# Reshaping a minibinder against a Rap1a immunity protein domain

The starting design was a 70-residue helical minibinder, set against a Rap1a immunity protein domain-containing protein from an Acetobacteraceae bacterium. The structures and binding effects described here, however plausible, were computed rather than measured.

Target sequence: MKFSIKKSVLLASLLPAACFFFSSPQASAQRISKINGETLNHLCSTPKQFPICDAYLSGVADSEVWAAKYDEKVTRQAVPEAFCVPPAQSLGQMRGLVSAWLKAHPETGKAPAGKAVYLALHGSYPCQGAAAEKPETEAQKAQ

Starting binder: SIKEFEKKYKQAQNGEVSPEQIRQIAAEIFDYMVENYGNDDSDVDEEELYRLIDYYRFFKFLQFFLRFFS

Structure prediction before any mutation:
Amino acid sequence: MKFSIKKSVLLASLLPAACFFFSSPQASAQRISKINGETLNHLCSTPKQFPICDAYLSGVADSEVWAAKYDEKVTRQAVPEAFCVPPAQSLGQMRGLVSAWLKAHPETGKAPAGKAVYLALHGSYPCQGAAAEKPETEAQKAQ
Amino acid sequence: SIKEFEKKYKQAQNGEVSPEQIRQIAAEIFDYMVENYGNDDSDVDEEELYRLIDYYRFFKFLQFFLRFFS
């Protein structure tokens, strides 16, 4: 009983190509997202996989810097960054903080890896806004 | 495959890749690295992996560069 659908498929379409009905392919152009936060946490916690983890983290961190600069240039308004990684921070230190954050937030494991990393960096590297609650990271490097 | 990414890399060096393709290629390289080298049991050809990382970094840089100047 169910296969009859094949022909109907034809009935419904037509070119209008638009047919794709999936008129929103945009999502895919953004970042394939086959990799989720759980897989990323594994990469960032397994020394053999650190090179892959580090390549990803640096890409996300650099992307945020450039995105903010671009938006500021276009809008002529200061654009707050989602996270503020200190210039002296090494990739190994960043990986350690991101890994620790991901382990503490397993609920992000099903999210796309890009989102999980953004959240982890946002939580690990809060920005000091003019009125921001200083992250006094204290112990950390900046202080 | 890595040969496919190498071809795309050479095309991009010649300006033969569109901005949309650049973004897509970067994501494809990352997923490929995870799928083929992200396993605990995978045989790691360090030379090949680091070439993929170099391609990834190149396309990520190019992605930002074009966004900045386009």

The binder sat on the target through its second and third helices and the loop between them. From helix 2, Ala27, Phe30, Met33 and Val34 covered a patch formed by target Ile32, Ile35, Ile52 and Tyr56. The loop and the end of helix 2 met target His42, Lys48 and Gln49. Helix 3 ran along a target helix from Pro51 to Trp66, ending with binder Phe64 and Phe68. Each design was made from the best so far, the incumbent, and compared with it.

## Phe64→Trp

Binder Phe64, in helix 3, lay against target Ser63 and Trp66. With tryptophan there, the computed binding was tighter, and this design became the incumbent.

Trp64 kept the contact with Trp66. Its larger ring probably covered more of that aromatic surface, though it found no new partner in this model.

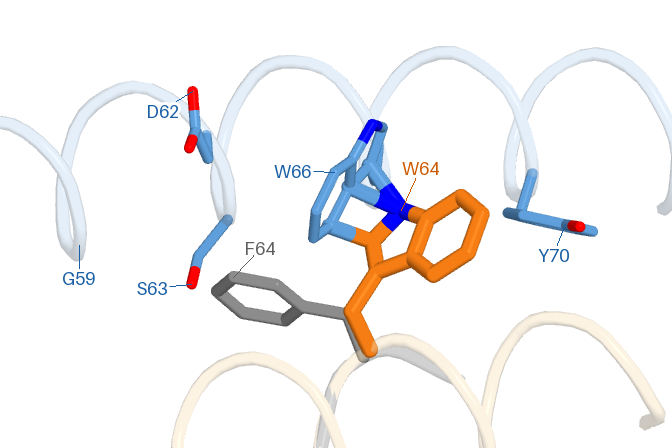
Phe64→Trp near target Ser63, Trp66 and Tyr70, with the old side chain gray, the new one orange and target residues blue. The close-ups each come from a single predicted structure, whose polar contacts are dashed; the description keeps to bonds found in a majority of the models.

## Ser42→Val

Ser42, in the binder's loop, had no lasting contact with the target. The valine variant brought a predicted gain in affinity and was carried forward.

The Val42 backbone hydrogen-bonded to target Lys48, while binder Asp40 picked up hydrogen bonds to target Gln49 and His42, the latter also seen in the starting model. Branched valine may have steadied the loop in a shape that presented these groups.

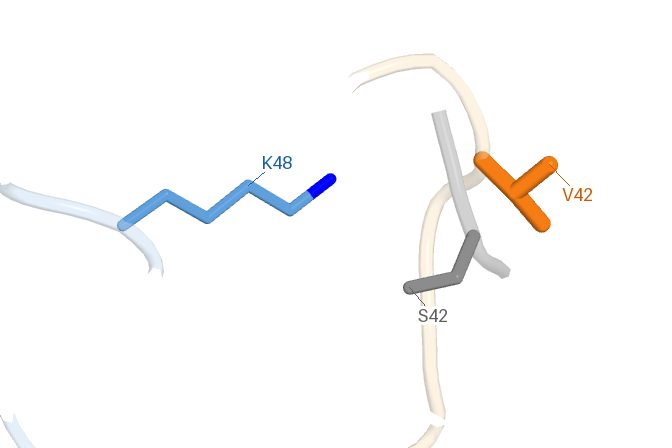
Ser42→Val beside target Lys48.

## Ala27→Trp, Phe30→Ala and Asp31→Asn

In binder helix 2, Ala27 touched target Ile32, and Phe30 lay among Ser33, Ile35, Ile52 and Tyr56. Asp31 hydrogen-bonded to target Ser33 and the Lys34 backbone. In silico, the three mutations lowered affinity sharply, and the incumbent stayed.

The variant could not be placed reliably on the target. Crowding at 27, a cavity at 30 and the lost charge at 31 were all possible causes.

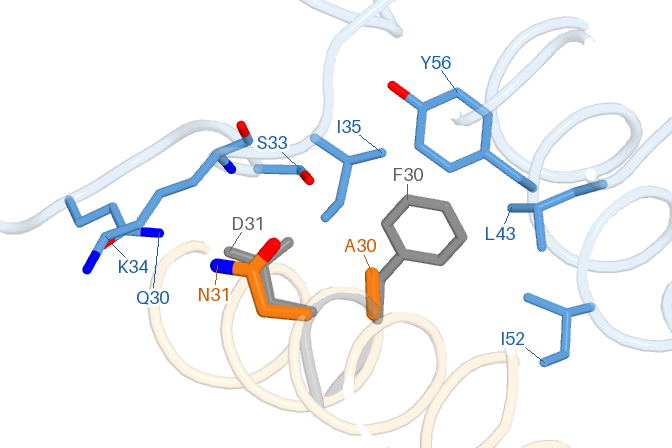
Asp31→Asn and Phe30→Ala, laid onto the earlier pose near target Ser33, Lys34, Ile35, Ile52 and Tyr56.

## Ile29→Thr and Gly38→Ser

Binder Ile29 made no persistent target contact, while Gly38, at the end of helix 2, bonded through its backbone to target Gln49. The pair's predicted affinity exceeded the incumbent's, and both mutations were kept.

Thr29 stayed out of the interface and Ser38 retained the backbone bond. Far away, binder Phe68 gained contact with target Lys73. Serine may have stiffened the helix end, but neither mutation could be credited alone.

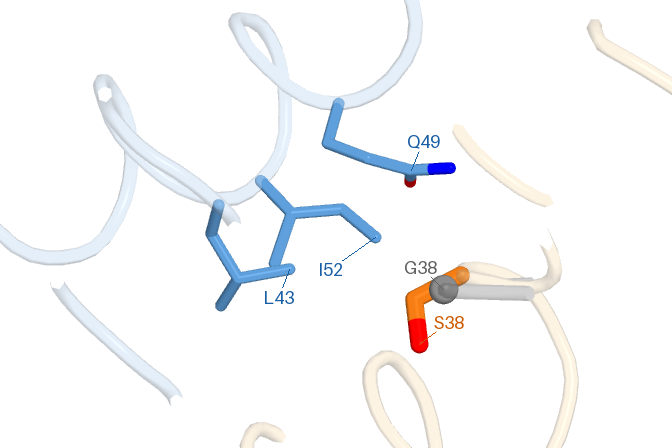
Gly38→Ser with target Leu43, Gln49 and Ile52.

## Val42→Trp and Asp43→Tyr

Both loop residues held target Lys48, Val42 through its backbone and Asp43 through a salt bridge. With two aromatics in their place, the complex was predicted to form far less readily, and the design was dropped.

No dependable binding mode emerged. Tyrosine could not supply the charge that paired with the lysine, and two bulky rings may also have distorted the loop.

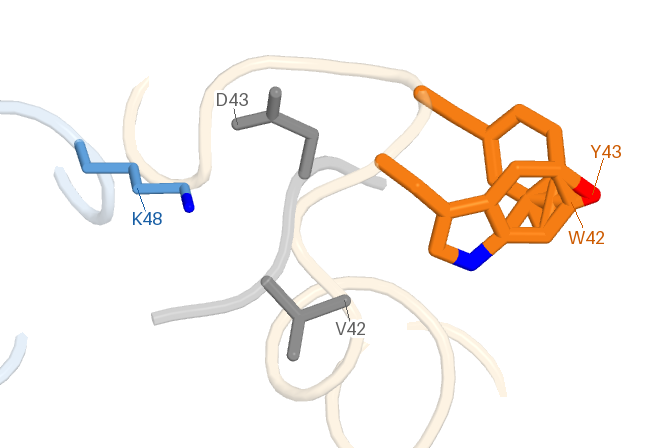
Asp43→Tyr and Val42→Trp, laid onto the earlier pose beside target Lys48.

## Glu28→Arg, Val34→Leu and Phe68→His

Binder Glu28 grazed target Ser28 and Gln30, and Val34 rested on Ile35. Phe68 spread across target Trp66, Lys69, Tyr70 and Lys73. Against the incumbent, this design's modelled binding was much weaker, and it was set aside.

Arg28 made no stable contact, and Leu34 added target Leu43, but His68 kept only Tyr70. Binder Tyr56, Lys60 and Arg67 also lost contacts, although Arg57 gained a hydrogen bond to target Ser58. The smaller, more polar histidine may have loosened helix 3, but it was not tested alone.

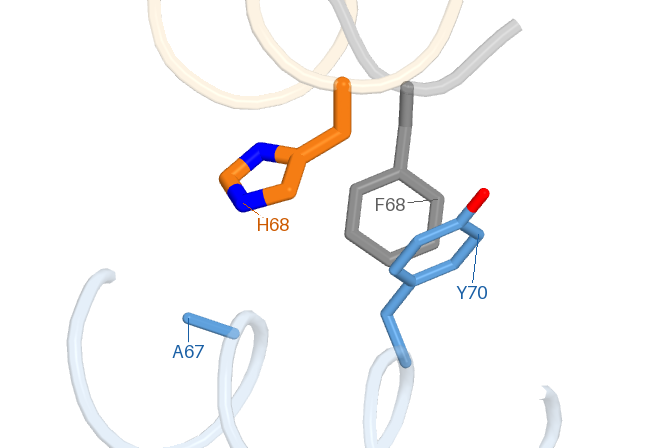
Phe68→His near target Ala67 and Tyr70, with the old binder laid onto the new pose.

## Glu35→Lys, Leu49→Asn and Tyr50→Phe

Binder Glu35 only brushed target Lys34, while Leu49 and Tyr50, in helix 3, leaned on target Ile52 and Pro51 respectively. Computed binding for the triple mutant was far weaker, so the incumbent stood.

Its position on the target was uncertain. Polar asparagine against an isoleucine was a likely liability, though the charge reversal and the lost hydroxyl could have contributed.

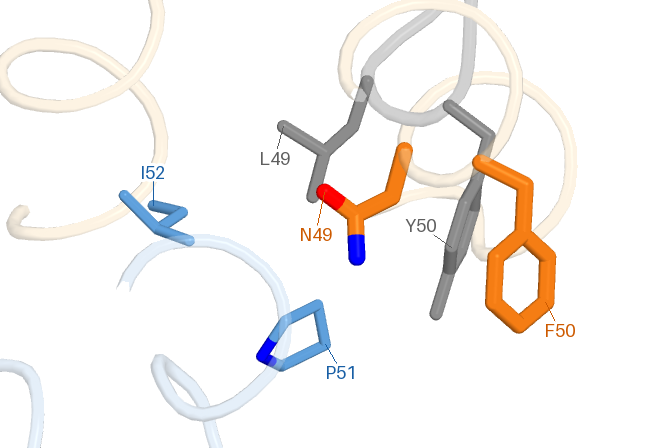
Leu49→Asn and Tyr50→Phe with target Pro51 and Ile52.

## Glu35→Lys

Here binder Glu35, with its glancing contact to target Lys34, was changed alone. The variant showed a predicted loss of affinity and was not kept.

Lys35 had no regular partner, and putting a positive charge near the target's lysine was probably unfavorable. The loss was smaller than the triple mutant's, suggesting that the changes at 49 and 50 had added a cost.

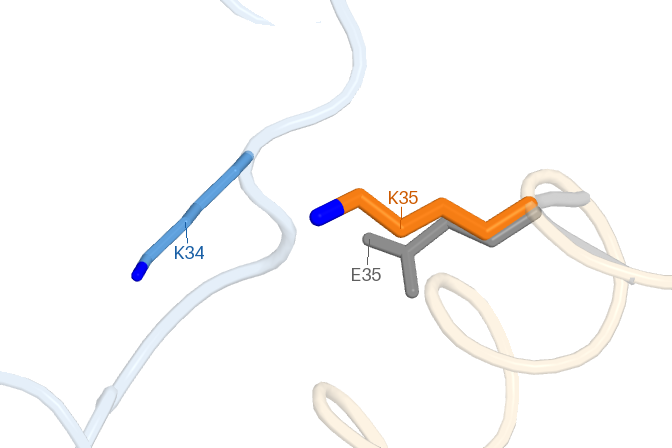
Glu35→Lys beside target Lys34.

## Glu35→Gln and Arg67→Pro

Binder Glu35, at the fringe of target Lys34, was changed along with Arg67, which lay on target Tyr70. In silico, affinity fell steeply, and the incumbent remained.

Neither new residue held on to the target, and contacts gained by binder Glu20, Ala27 and Phe65 evidently did not compensate. Proline probably disturbed the end of helix 3, while glutamine, like lysine before it, removed the negative charge near Lys34.

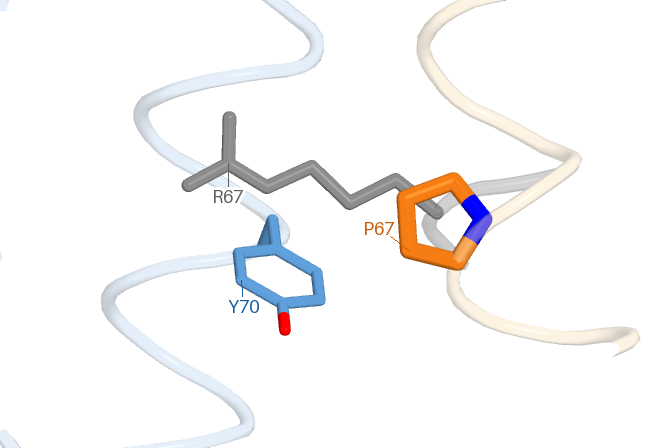
Arg67→Pro beside target Tyr70.

## Glu20→Leu, Phe61→Tyr and Phe68→Tyr

Binder Glu20 had no settled target contact. Phe61 touched target Trp66, and Phe68 covered Trp66, Lys69, Tyr70 and Lys73, with a backbone hydrogen bond to the last. Together the mutations gave a predicted affinity above the incumbent's, and all three were carried forward.

Leu20 remained free of the target, and both tyrosines kept the phenylalanines' partners, so the contacts did not explain the gain. They did suggest that these sites had room for a ring bearing a hydroxyl.

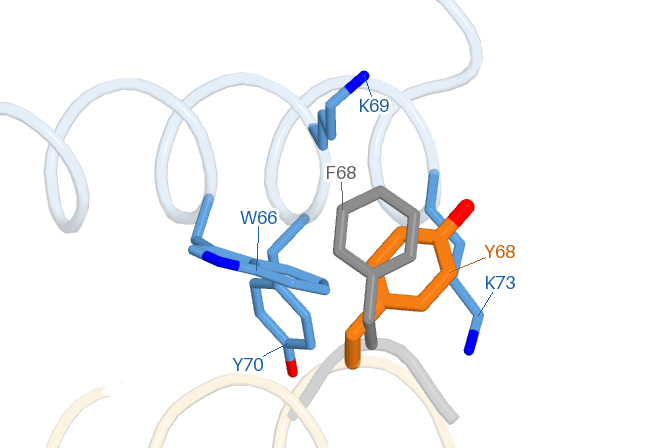
Phe68→Tyr among target Trp66, Lys69, Tyr70 and Lys73.

## Met33→Arg, Asp40→Phe and Val42→Ala

Binder Met33 lightly touched target Ile52. Asp40 hydrogen-bonded to target His42 and Gln49, and the backbones of Asp40 and Val42 both bonded to Lys48. With these mutations, the complex was expected to form much less readily, and the design was discarded.

No convincing docked arrangement was found. Phenylalanine could not make the aspartate's side-chain bonds, alanine may have slackened the loop, and arginine brought charge to a hydrophobic patch. Their effects could not be separated.

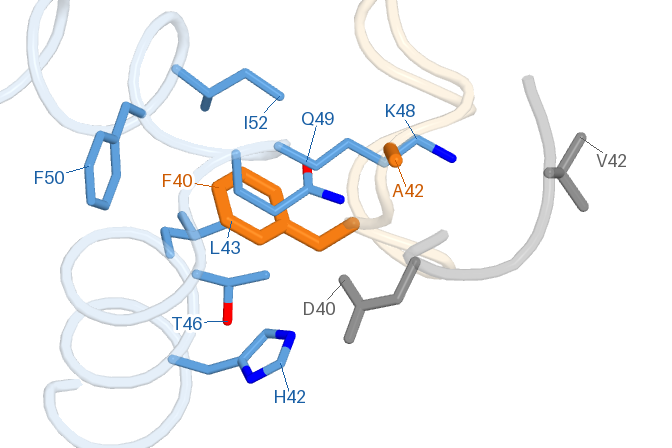
Asp40→Phe and Val42→Ala, laid onto the earlier pose near target His42, Lys48 and Gln49.

## Asp31→Asn

Binder Asp31 lay against target Ser33, Lys34 and Ile35, hydrogen-bonding to the serine and the lysine's backbone. Compared with the incumbent, the asparagine design was weaker in predicted binding and was passed over.

Asn31 still touched Lys34 but lost both hydrogen bonds. Since the two side chains are nearly the same size, the site seemed to need the carboxylate, a stronger acceptor that also complements a nearby lysine.

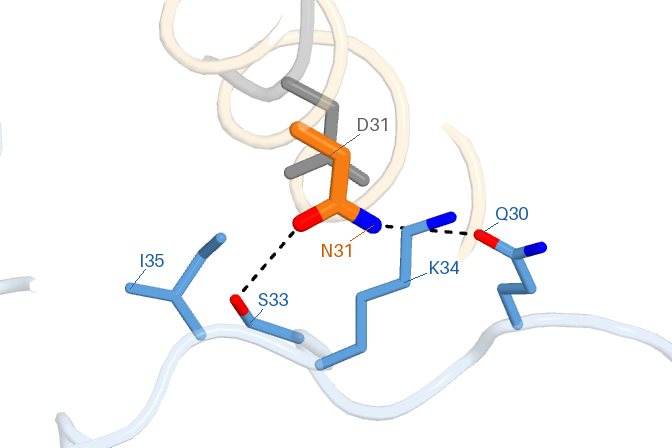
Asp31→Asn with target Ser33, Lys34 and Ile35.

## Asp40→Gln

This time binder Asp40, which linked target His42, Gln49 and Lys48, was mutated alone. Computed binding was far weaker with glutamine, and the aspartate stayed.

Gln40 merely touched target Thr46, with all three hydrogen bonds gone. Binder Ser38 gained packing on target Gln49, and Arg57 a bond to Ser58, without making up the difference. A longer, neutral side chain apparently could not reproduce the network.

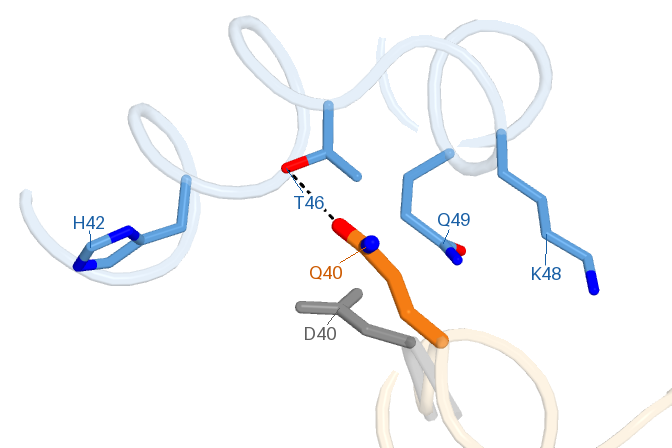
Asp40→Gln with target His42, Thr46, Lys48 and Gln49.

## Asn14→Arg and Asp41→Glu

Asn14, in binder helix 1, did not engage the target, and Asp41, in the loop, just skimmed target Lys48. The variant's predicted affinity was about level with the incumbent's, so the incumbent was retained.

Arg14 found no partner, and Glu41 made the same slight contact with the same charge. Both positions appeared peripheral.

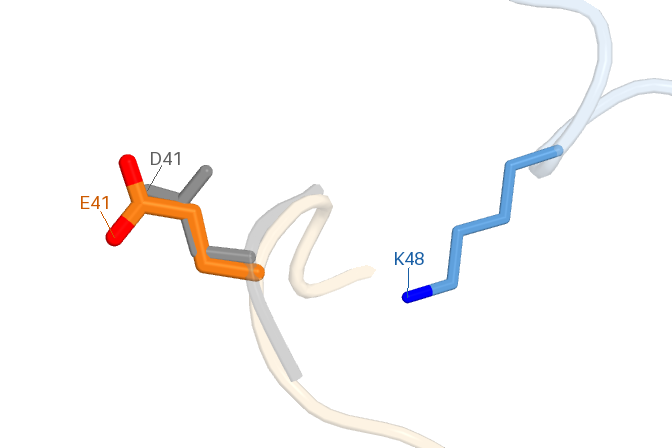
Asp41→Glu beside target Lys48.

## Tyr56→Arg

The binder's Tyr56, in helix 3, nestled against Ala55 and Tyr56 of the target. In silico, arginine there reduced affinity greatly, and the mutation was rejected.

Arg56 hydrogen-bonded to the backbone of target Ala55 but lost the ring's packing. One polar bond was probably poor compensation for placing a charge on this largely nonpolar surface.

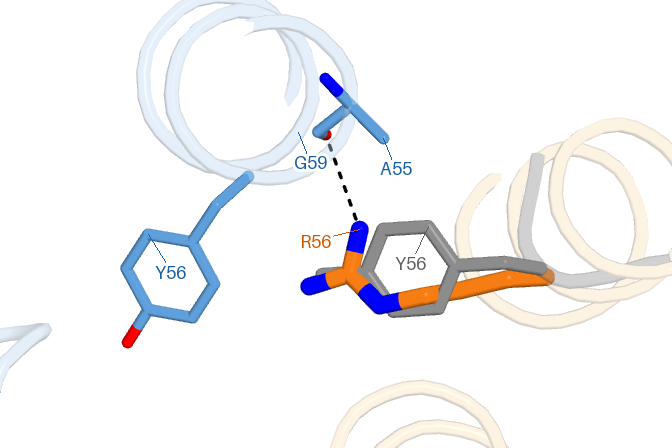
Binder Tyr56→Arg with target Ala55, Tyr56 and Gly59.

## Asp40→His

Binder Asp40, with its bonds to target His42, Gln49 and Lys48, was replaced by histidine. The predicted affinity trailed the incumbent's by a wide margin, and the incumbent held.

His40 scarcely reached target Lys48, and binder Asp43 lost its salt bridge to that lysine, though Ala27 and Phe30 gained contacts elsewhere. As with glutamine, hydrogen-bonding ability was not enough, which pointed to a need for a short, negatively charged side chain.

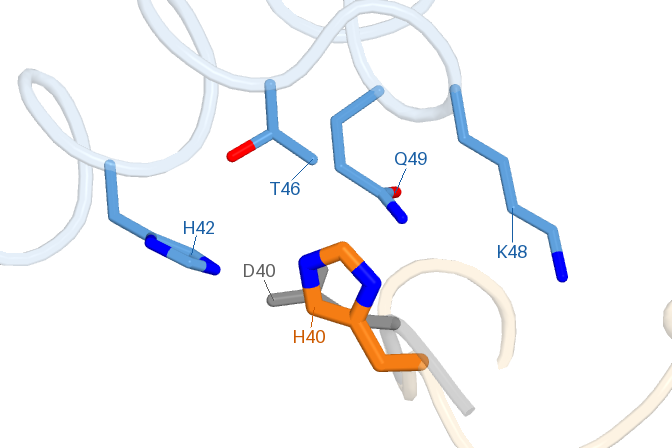
Asp40→His with target His42, Thr46, Lys48 and Gln49.

## The final design

The best design carried Glu20→Leu, Ile29→Thr, Gly38→Ser, Ser42→Val, Phe61→Tyr, Phe64→Trp and Phe68→Tyr. Its predicted binding was far better than the starting design's, and its interface was modelled with confidence.

Final binder: SIKEFEKKYKQAQNGEVSPLQIRQIAAETFDYMVENYSNDDVDVDEEELYRLIDYYRFFKYLQWFLRYFS

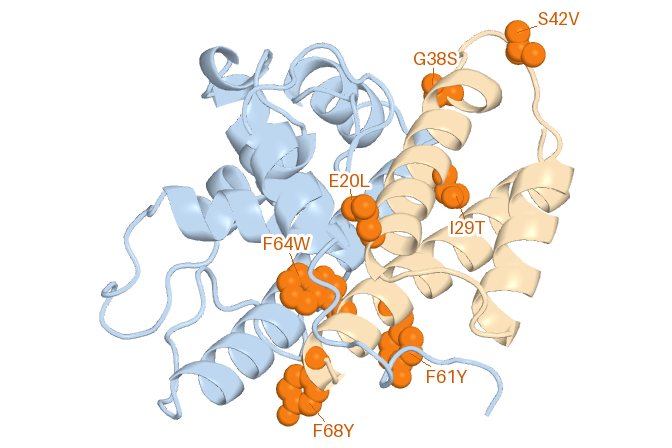
The final complex, with the target pale blue, the binder pale orange and side chains that differ from the start as orange spheres.

## What the target wants

The predictions favored large aromatics around target Trp66, with binder Tyr61, Trp64 and Tyr68 all against it. Tryptophan at 64 was the gain isolated here, and in the final model it also touched target Ala67 and hydrogen-bonded to Ser63. Designs with proline at 67 or histidine at 68 fared poorly, though both carried other mutations.

Over target Ile32, Ile35, Pro51, Ile52, Ala55 and Tyr56, the favored designs kept nonpolar or aromatic side chains at binder positions 27, 30, 34, 49, 50, 53 and 56. The clearest thing to avoid was trading the ring at 56 for arginine. Evidence at the others came from combined mutations or contacts alone.

At the polar sites, the predictions favored acidic binder residues: Asp40 above all, for target His42 and Gln49, then Asp31 for Ser33 and Lys34, and Glu35 over lysine near Lys34. Target Lys48 was best served by Val42, through its backbone, and Asp43, through a salt bridge. Neutralizing or reversing these charges, or filling the loop with bulky rings, consistently went with weaker predicted binding.